Interviewer: What surface does the binder cover on this FHA domain-containing protein from Microbacteriaceae?

Designer: An exposed strand edge, with hydrophobic side chains and loops alongside it. The poses and changes in binding discussed here may be plausible, but all are computed and none is measured.

Interviewer: The target sequence is: MSDSAPEPAPEPAPERVEIPQPSFMLTLDSGESLEVSANGLVGRMPQPAAGERFAHLVIVTDPSRSVSKTHLEFGFDGEQLWVLDRNSGNGSIIRESGKIPRRADPGRKYIVPRGTRIDMGATHLLID

The starting minibinder is: QEYPTYIILANTKNGPKSARIDPYPDSYDVKYGNEPEKKFKSKKELIKFLREKGFDEYADYIQ

Co-folded model of the target and the binder:
Amino acid sequence: MSDSAPEPAPEPAPERVEIPQPSFMLTLDSGESLEVSANGLVGRMPQPAAGERFAHLVIVTDPSRSVSKTHLEFGFDGEQLWVLDRNSGNGSIIRESGKIPRRADPGRKYIVPRGTRIDMGATHLLID
Amino acid sequence: QEYPTYIILANTKNGPKSARIDPYPDSYDVKYGNEPEKKFKSKKELIKFLREKGFDEYADYIQ
Repeated sequence: MSDSAPEPAPEPAPERVEIPQPSFMLTLDSGESLEVSANGLVGRMPQPAAGERFAHLVIVTDPSRSVSKTHLEFGFDGEQLWVLDRNSGNGSIIRESGKIPRRADPGRKYIVPRGTRIDMGATHLLID
Repeated sequence: QEYPTYIILANTKNGPKSARIDPYPDSYDVKYGNEPEKKFKSKKELIKFLREKGFDEYADYIQ
């Protein structure tokens, strides 16, 4: 028998409460930016796998074709953003301020703070 | 709360552009660059708009 903490009683339904969704600003190296607040994919032509659902499909133009069609996945763990390399051809390099850059293991979620840069071949995303 | 959104970040023939596309049951709400938001009643109208703005490959991707 697990000794889990008691589940709290449900709160009454709020009359008009809208809870702000956490959001991050993704900025491409060209300077174009967008606000994201739910899970998504990034790539040249991102395609969810069968049965997957994503709120955001972020399409980037990459003339060098160094960005994979489906390159990076992102989502939220509470208020924190995570990124995940979708087994891309050139990989994803995570550059956190004050840390040594690291290449993401494909399929592994990495929590990334604001100020992080993600390199995807010849293109990058800044996370704010 | 927002529903599924397509977001396009692209270098176009007219410079870097972004488009946010929010599909709803009765419309596709599109914010293109600094232009006022547009509402399209059908996917056909959305695709025509995307092709006019130079997003041909992405228009093909959507349908």

How do they meet?

Designer: The binder's first strand pairs with that edge: Thr5, Ile7 and Leu9 make backbone hydrogen bonds to target Ala55, Leu57, Ile59 and Thr61. Its second strand reaches target Glu32, and its second helix lies against target Met45, Pro46 and Ile59.

Interviewer: What does p.Ile8Lys do?

Designer: Predicted affinity decreases sharply, and no reliable pose remains. Binder Ile8 only grazes target Ile59, so lost contact explains little. Lysine may support the pairing strand less well than a β-branched hydrophobic residue.

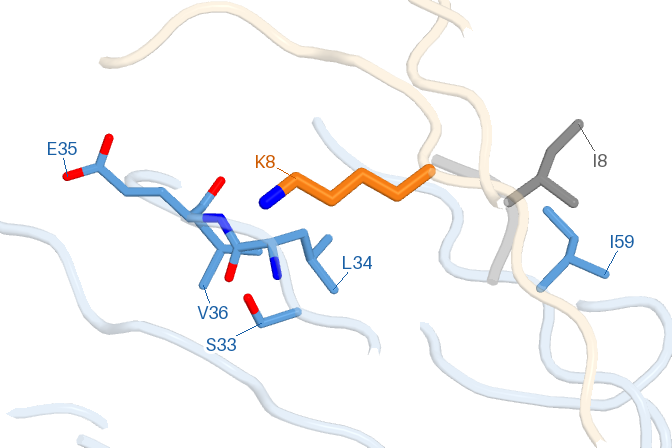
Edit p.Ile8Lys overlaid on the earlier pose near target Leu34 and Ile59, with the old side chain gray, the new orange and target residues blue. These views use one predicted model apiece and draw its polar contacts as dashes; the discussion ignores those that don't recur across predictions.

Interviewer: And p.Gln1Met/p.Ile7Ser/p.Asn11Gln/p.Ser18Val?

Designer: There is a large decrease in predicted affinity, with placement uncertain. Serine cannot match binder Ile7's packing against target Leu34 and His56, and valine cannot make binder Ser18's hydrogen bond to target Glu32. Either could contribute.

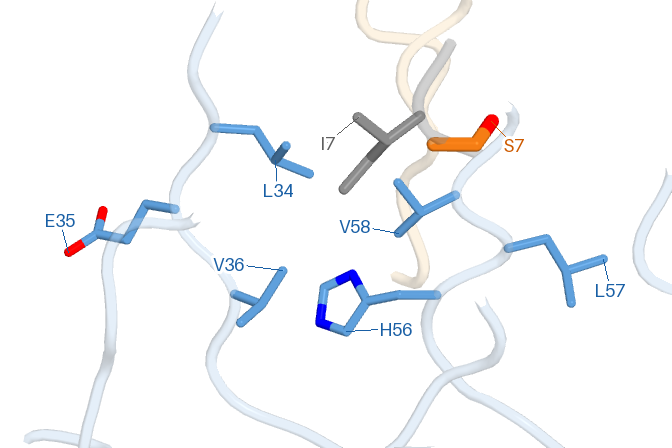
Edit p.Ile7Ser overlaid on the earlier pose, near target Leu34, His56 and Val58.

Interviewer: What about p.Ile7Asn/p.Ile8Thr?

Designer: Predicted affinity decreases, and the pose is doubtful. Two hydrophobic residues in the pairing strand turn polar, probably a poor match for target Leu34 and Ile59.

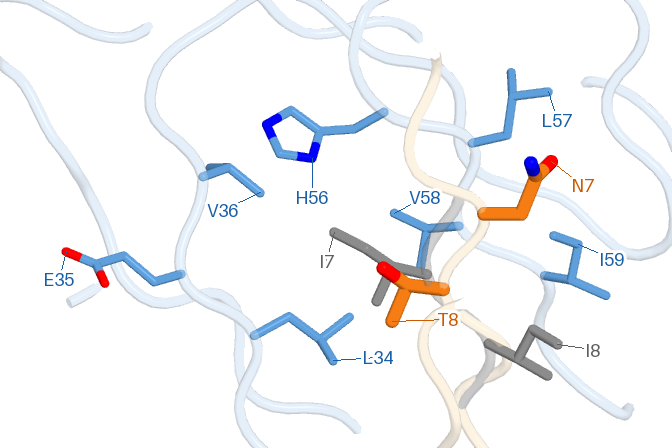
Edits p.Ile7Asn/p.Ile8Thr with target Leu34, His56 and Ile59.

Interviewer: How does p.Tyr6Ile fare?

Designer: Predicted affinity increases, making this the current lead. Both side chains rest against target Leu57. Binder Pro16 gains contact with target Ser30, while binder Tyr61 loses its hydrogen bond to target Pro46. Those changes hardly explain the gain; isoleucine's preference for strands might.

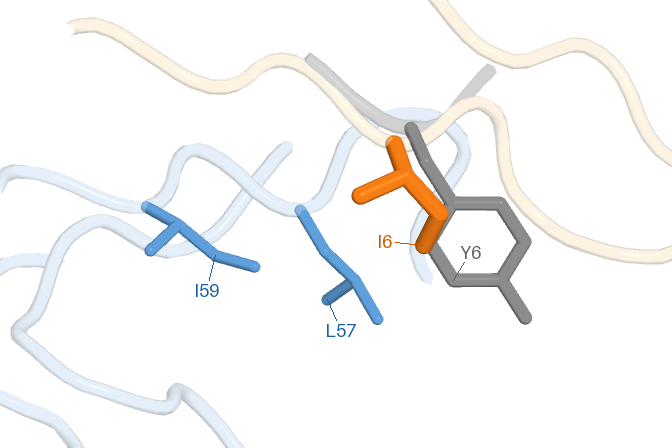
Edit p.Tyr6Ile beside target Leu57 and Ile59.

Interviewer: What follows from p.Pro4Lys/p.Ala10Tyr/p.Asn11Gly/p.Glu57Asp?

Designer: A steep decrease in predicted affinity, without a dependable pose. In the current lead, these binder residues touch target Leu57, Thr61, Ser30 and Met45, respectively. Tyrosine may crowd the strand and glycine loosen it, but their effects are inseparable here.

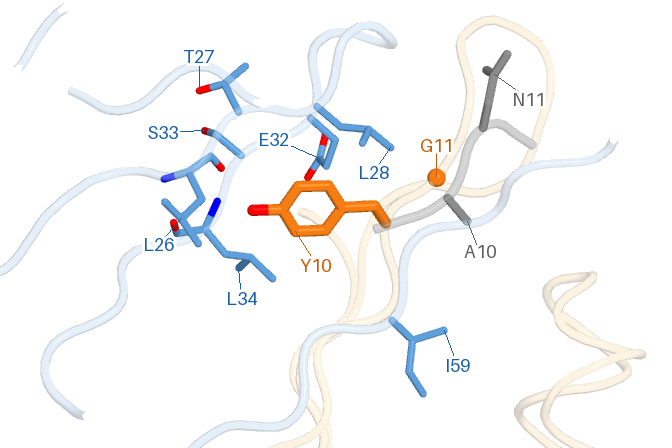
Edits p.Ala10Tyr/p.Asn11Gly overlaid on the earlier pose, near target Leu28, Glu32 and Ile59.

Interviewer: And p.Ala10Leu/p.Asn11Val/p.Tyr58Leu/p.Tyr61Lys?

Designer: Predicted affinity decreases greatly, and the binder finds no convincing position. Its two helix tyrosines cover target Met45, with Tyr58 also touching target Ile59 and Tyr61 hydrogen-bonding to target Gln47. Losing both rings may matter, as may the strand edits.

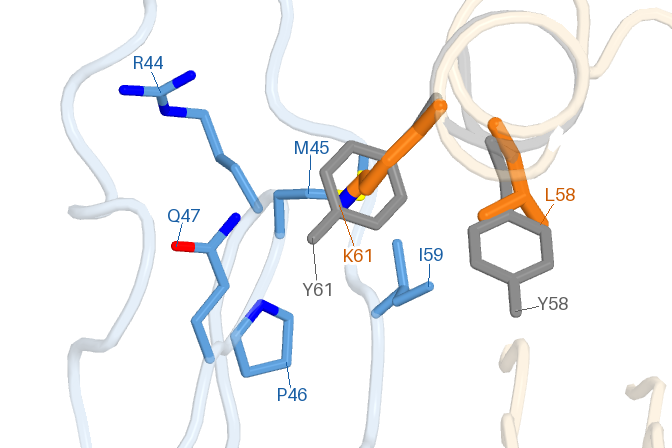
Edits p.Tyr58Leu/p.Tyr61Lys overlaid on the earlier pose, near target Met45, Gln47 and Ile59.

Interviewer: What happens with p.Ala10Leu/p.Asn11Gln/p.Lys17Arg/p.Tyr61Phe?

Designer: Predicted affinity decreases. Binder Leu10 and Gln11 merely brush the target, and position 11 loses its backbone hydrogen bond to target Thr61. Binder Phe61 still contacts target Met45 but cannot hydrogen-bond to target Gln47. A new salt bridge from binder Glu57 to target Arg44 apparently fails to compensate.

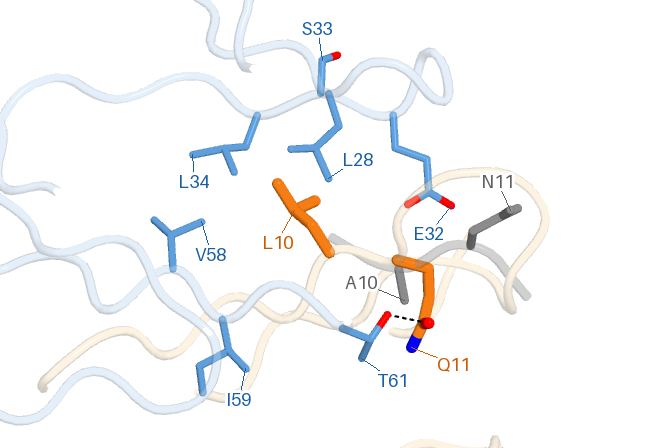
Edits p.Ala10Leu/p.Asn11Gln with target Leu28, Glu32 and Thr61.

Interviewer: Does p.Tyr24Lys change anything?

Designer: Predicted affinity is essentially unchanged, so the current lead stays. Neither side chain makes lasting contact with the target.

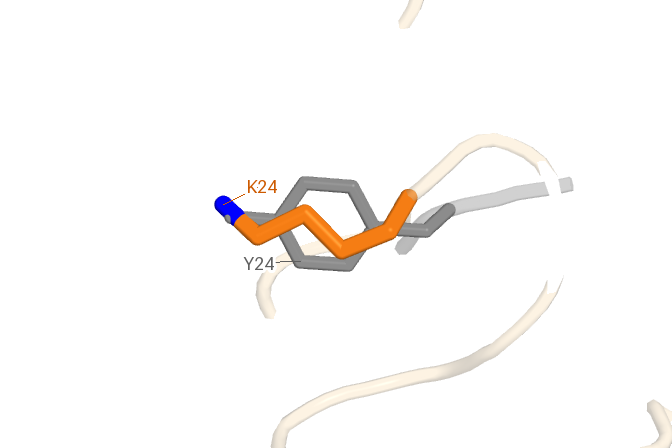
Edit p.Tyr24Lys, with no target residue close enough to show.

Interviewer: What of p.Pro4Arg/p.Ile6Leu/p.Ile8Tyr/p.Leu9Thr?

Designer: The design shows a large decrease in predicted affinity and no trustworthy pose. Binder Leu9 sits against target Leu28, Leu34 and Val58, a patch threonine would probably fill poorly. The other edits alter residues touching target Leu57 and Ile59, so the cause is unresolved.

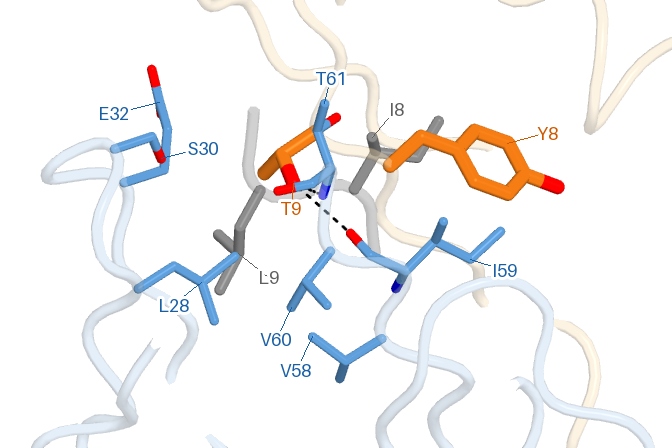
Edits p.Ile8Tyr/p.Leu9Thr with target Leu28, Val58 and Ile59.

Interviewer: And p.Asn11Gln/p.Pro16Asn/p.Ala19Asp/p.Tyr61Asn?

Designer: Again predicted affinity decreases heavily, leaving the pose uncertain. The edits remove the binder's proline from beside target Ser30 and Glu32 and its aromatic ring from target Met45. Small polar replacements probably cover those surfaces less well.

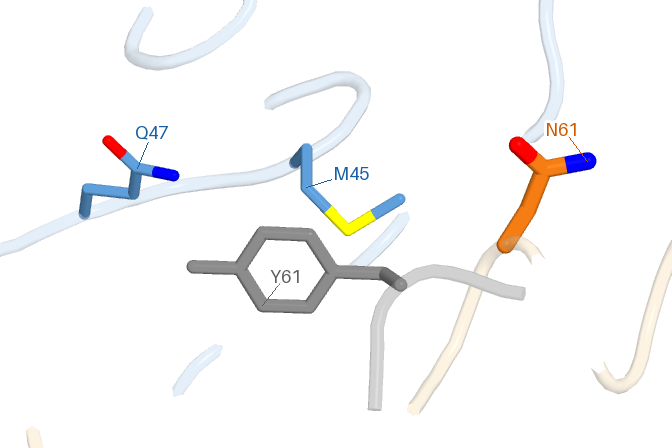
Edit p.Tyr61Asn overlaid on the earlier pose, near target Met45 and Gln47.

Interviewer: What does p.Pro4Lys do alone?

Designer: It decreases predicted affinity. Binder Pro4 contacts target Leu57, whereas lysine only skims target Ala55. Binder Ile6 also loses target Leu57, and binder Leu9 loses target Leu34 and Val58. Proline's rigidity may help seat the whole strand.

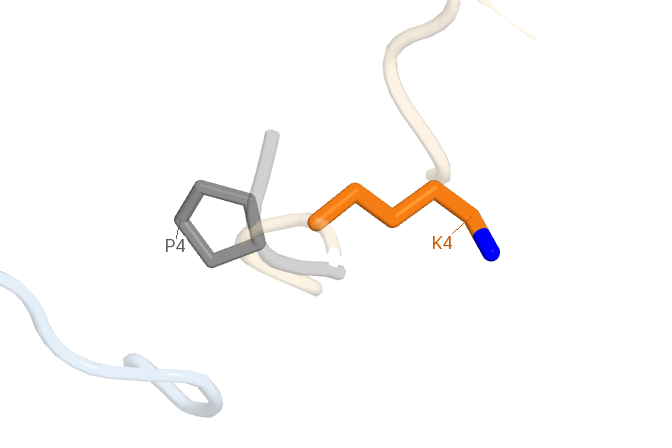
Edit p.Pro4Lys, with the old binder overlaid on the new pose and no target residue close enough to show.

Interviewer: How about p.Pro25Lys/p.Asp60Gly?

Designer: Predicted affinity increases greatly, and this becomes the current lead. Neither position steadily touches the target, before or after. Elsewhere, binder Tyr61 gains hydrogen bonds to the backbone of target Met45 and Pro46, and binder Pro4 reaches target Ala55, while contacts from binder Leu9 to target Val58 and binder Ser18 to target Glu32 disappear. Glycine might let the neighboring tyrosine settle, but neither edit appears alone.

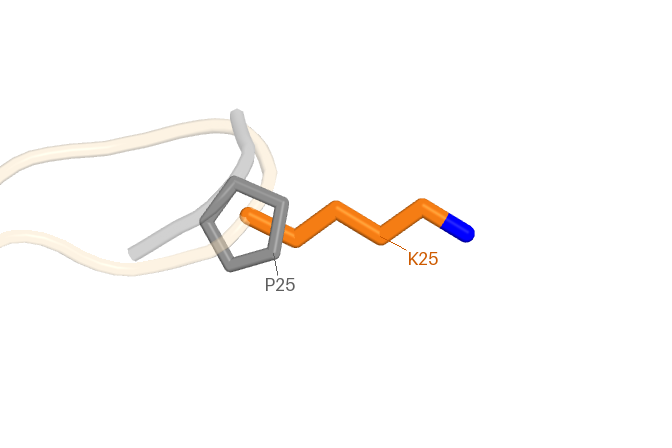
Edit p.Pro25Lys, with the old binder overlaid on the new pose and no target residue close enough to show.

Interviewer: What comes of p.Pro4Asn/p.Leu9Ala?

Designer: A large decrease in predicted affinity. Binder Ala9 keeps the backbone hydrogen bonds but loses the packing against target Leu28 and Leu34. Binder Asn4 pairs with target Ala55 but gives up target Leu57. Strand pairing seems insufficient without hydrophobic cover.

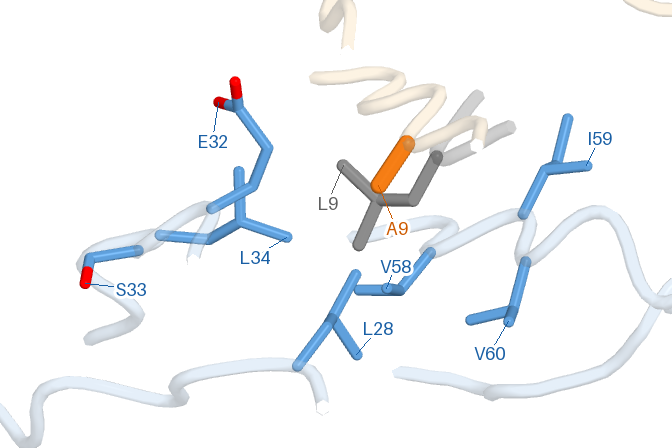
Edit p.Leu9Ala with target Leu28, Leu34 and Val58.

Interviewer: And p.Ala10Phe?

Designer: Predicted affinity decreases sharply. Alanine fits against target Thr61, while phenylalanine scarcely reaches it. Binder Ile7 also loses target Val58, and binder Tyr61 its hydrogen bond to target Met45. The bulky ring probably disturbs how the binder sits.

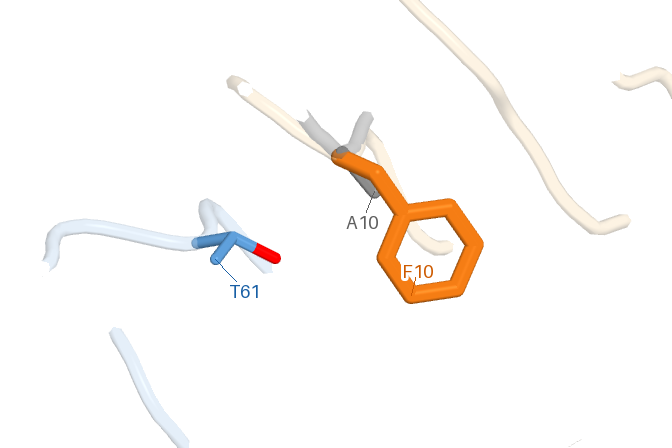
Edit p.Ala10Phe beside target Thr61.

Interviewer: What about p.Leu9Met/p.Asn11Thr?

Designer: Here too the decrease in predicted affinity is large. Binder Met9 keeps target Leu28 but trades target Leu34 for the polar Glu32. Binder Thr11 loses the backbone hydrogen bond to target Thr61, although Met9 adds one. Either edit could be responsible.

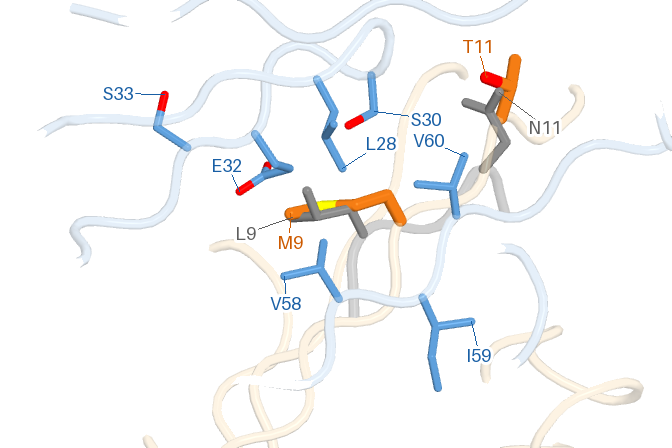
Edits p.Leu9Met/p.Asn11Thr with target Leu28, Ser30 and Glu32.

Interviewer: And p.Leu9Arg?

Designer: Predicted affinity decreases steeply. The arginine forms a salt bridge with target Asp29 and a hydrogen bond with target Ser30, yet abandons target Leu34, and binder Pro16 loses target Glu32. The polar gains apparently cannot replace leucine's hydrophobic fit.

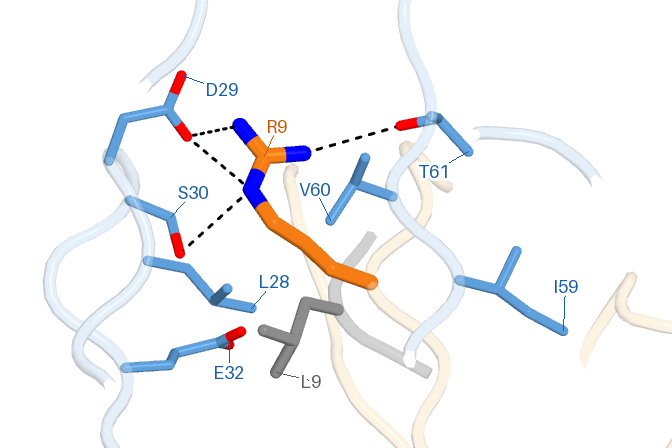
Edit p.Leu9Arg with target Leu28, Asp29 and Ser30.

Interviewer: How does p.Ile6Tyr/p.Asn11Lys/p.Lys25Glu/p.Gly60Asp fare?

Designer: Predicted affinity decreases greatly. The pose shifts: binder Tyr6 now pairs with target Ala55 and Leu57, and binder Ile8 with target Leu57 and Ile59, suggesting the strand slips by one residue. Binder Ile7 loses target Leu34, and binder Lys11 only grazes target Ser30 and Thr61. Three edits change previously improved positions, so the lysine cannot be judged separately.

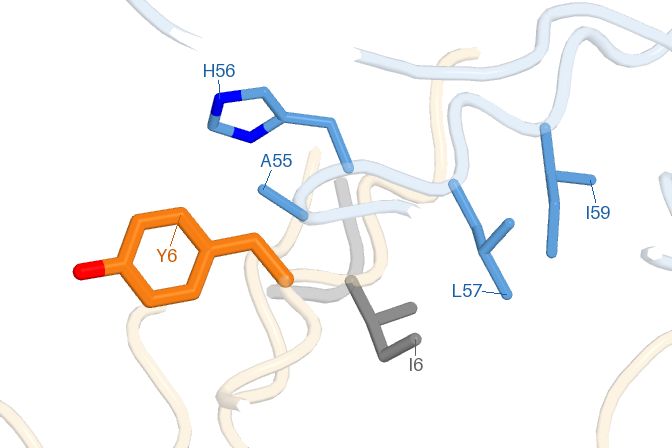
Edit p.Ile6Tyr with target Ala55, His56 and Leu57.

Interviewer: And p.Asn11Lys/p.Ala19Ile/p.Glu37Lys/p.Leu46Ala?

Designer: Predicted affinity increases, giving a new current lead. Binder Lys11 keeps the backbone hydrogen bond to target Thr61, adds a salt bridge to target Asp29 and lies against target Ser30, though binder Pro4 loses target Ala55. The lysine is a plausible contributor, reaching the acid while binder Leu9 stays in place. The other edited residues have no stable target contacts but could act through the fold.

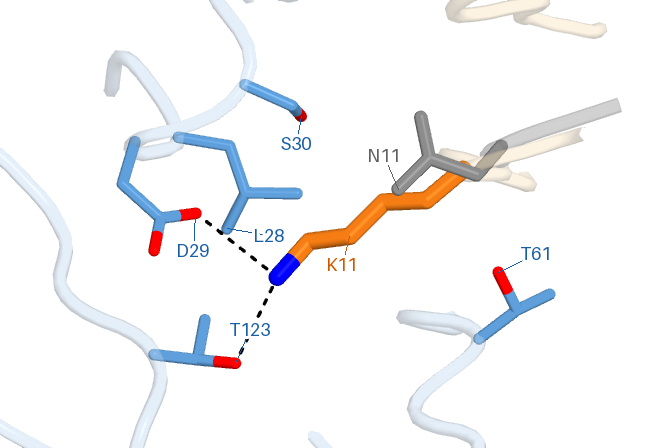
Edit p.Asn11Lys with target Asp29, Ser30 and Thr61.

Interviewer: Which design is best overall?

Designer: That one, with a confidently modelled interface and a large increase in predicted affinity over the start. It carries p.Tyr6Ile/p.Asn11Lys/p.Ala19Ile/p.Pro25Lys/p.Glu37Lys/p.Leu46Ala/p.Asp60Gly.

Its sequence is: QEYPTIIILAKTKNGPKSIRIDPYKDSYDVKYGNEPKKKFKSKKEAIKFLREKGFDEYAGYIQ

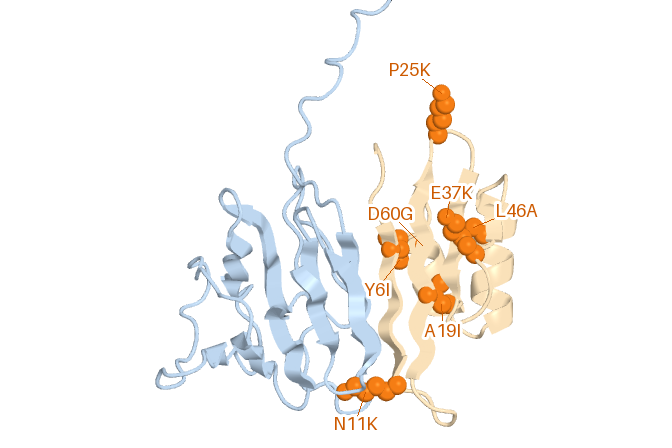
The final complex, with the target pale blue, the binder pale orange and side chains differing from the start as orange spheres.

Interviewer: So what does this target want from a binder?

Designer: The predictions favor a strand held in register, with binder positions 5, 7 and 9 hydrogen-bonded along target Ala55 to Thr61. On one face, binder Ile7 and Leu9 cover target Leu28, Leu34 and Val58. On the other, binder Pro4 and Ile6 meet target Leu57, Ile8 meets target Ile59, and a small Ala10 fits against target Thr61.

At the margins, they favor binder Lys11 near target Asp29, Pro16 against target Glu32, and Tyr58 and Tyr61 over target Met45 and Ile59, although these rest on combined edits. They also favor keeping the Lys25 and Gly60 pair, despite its lack of direct contact.

They argue against polar or charged residues at binder positions 7 to 9, bulk at 10, replacing Pro4, and trading hydrophobic packing for a salt bridge.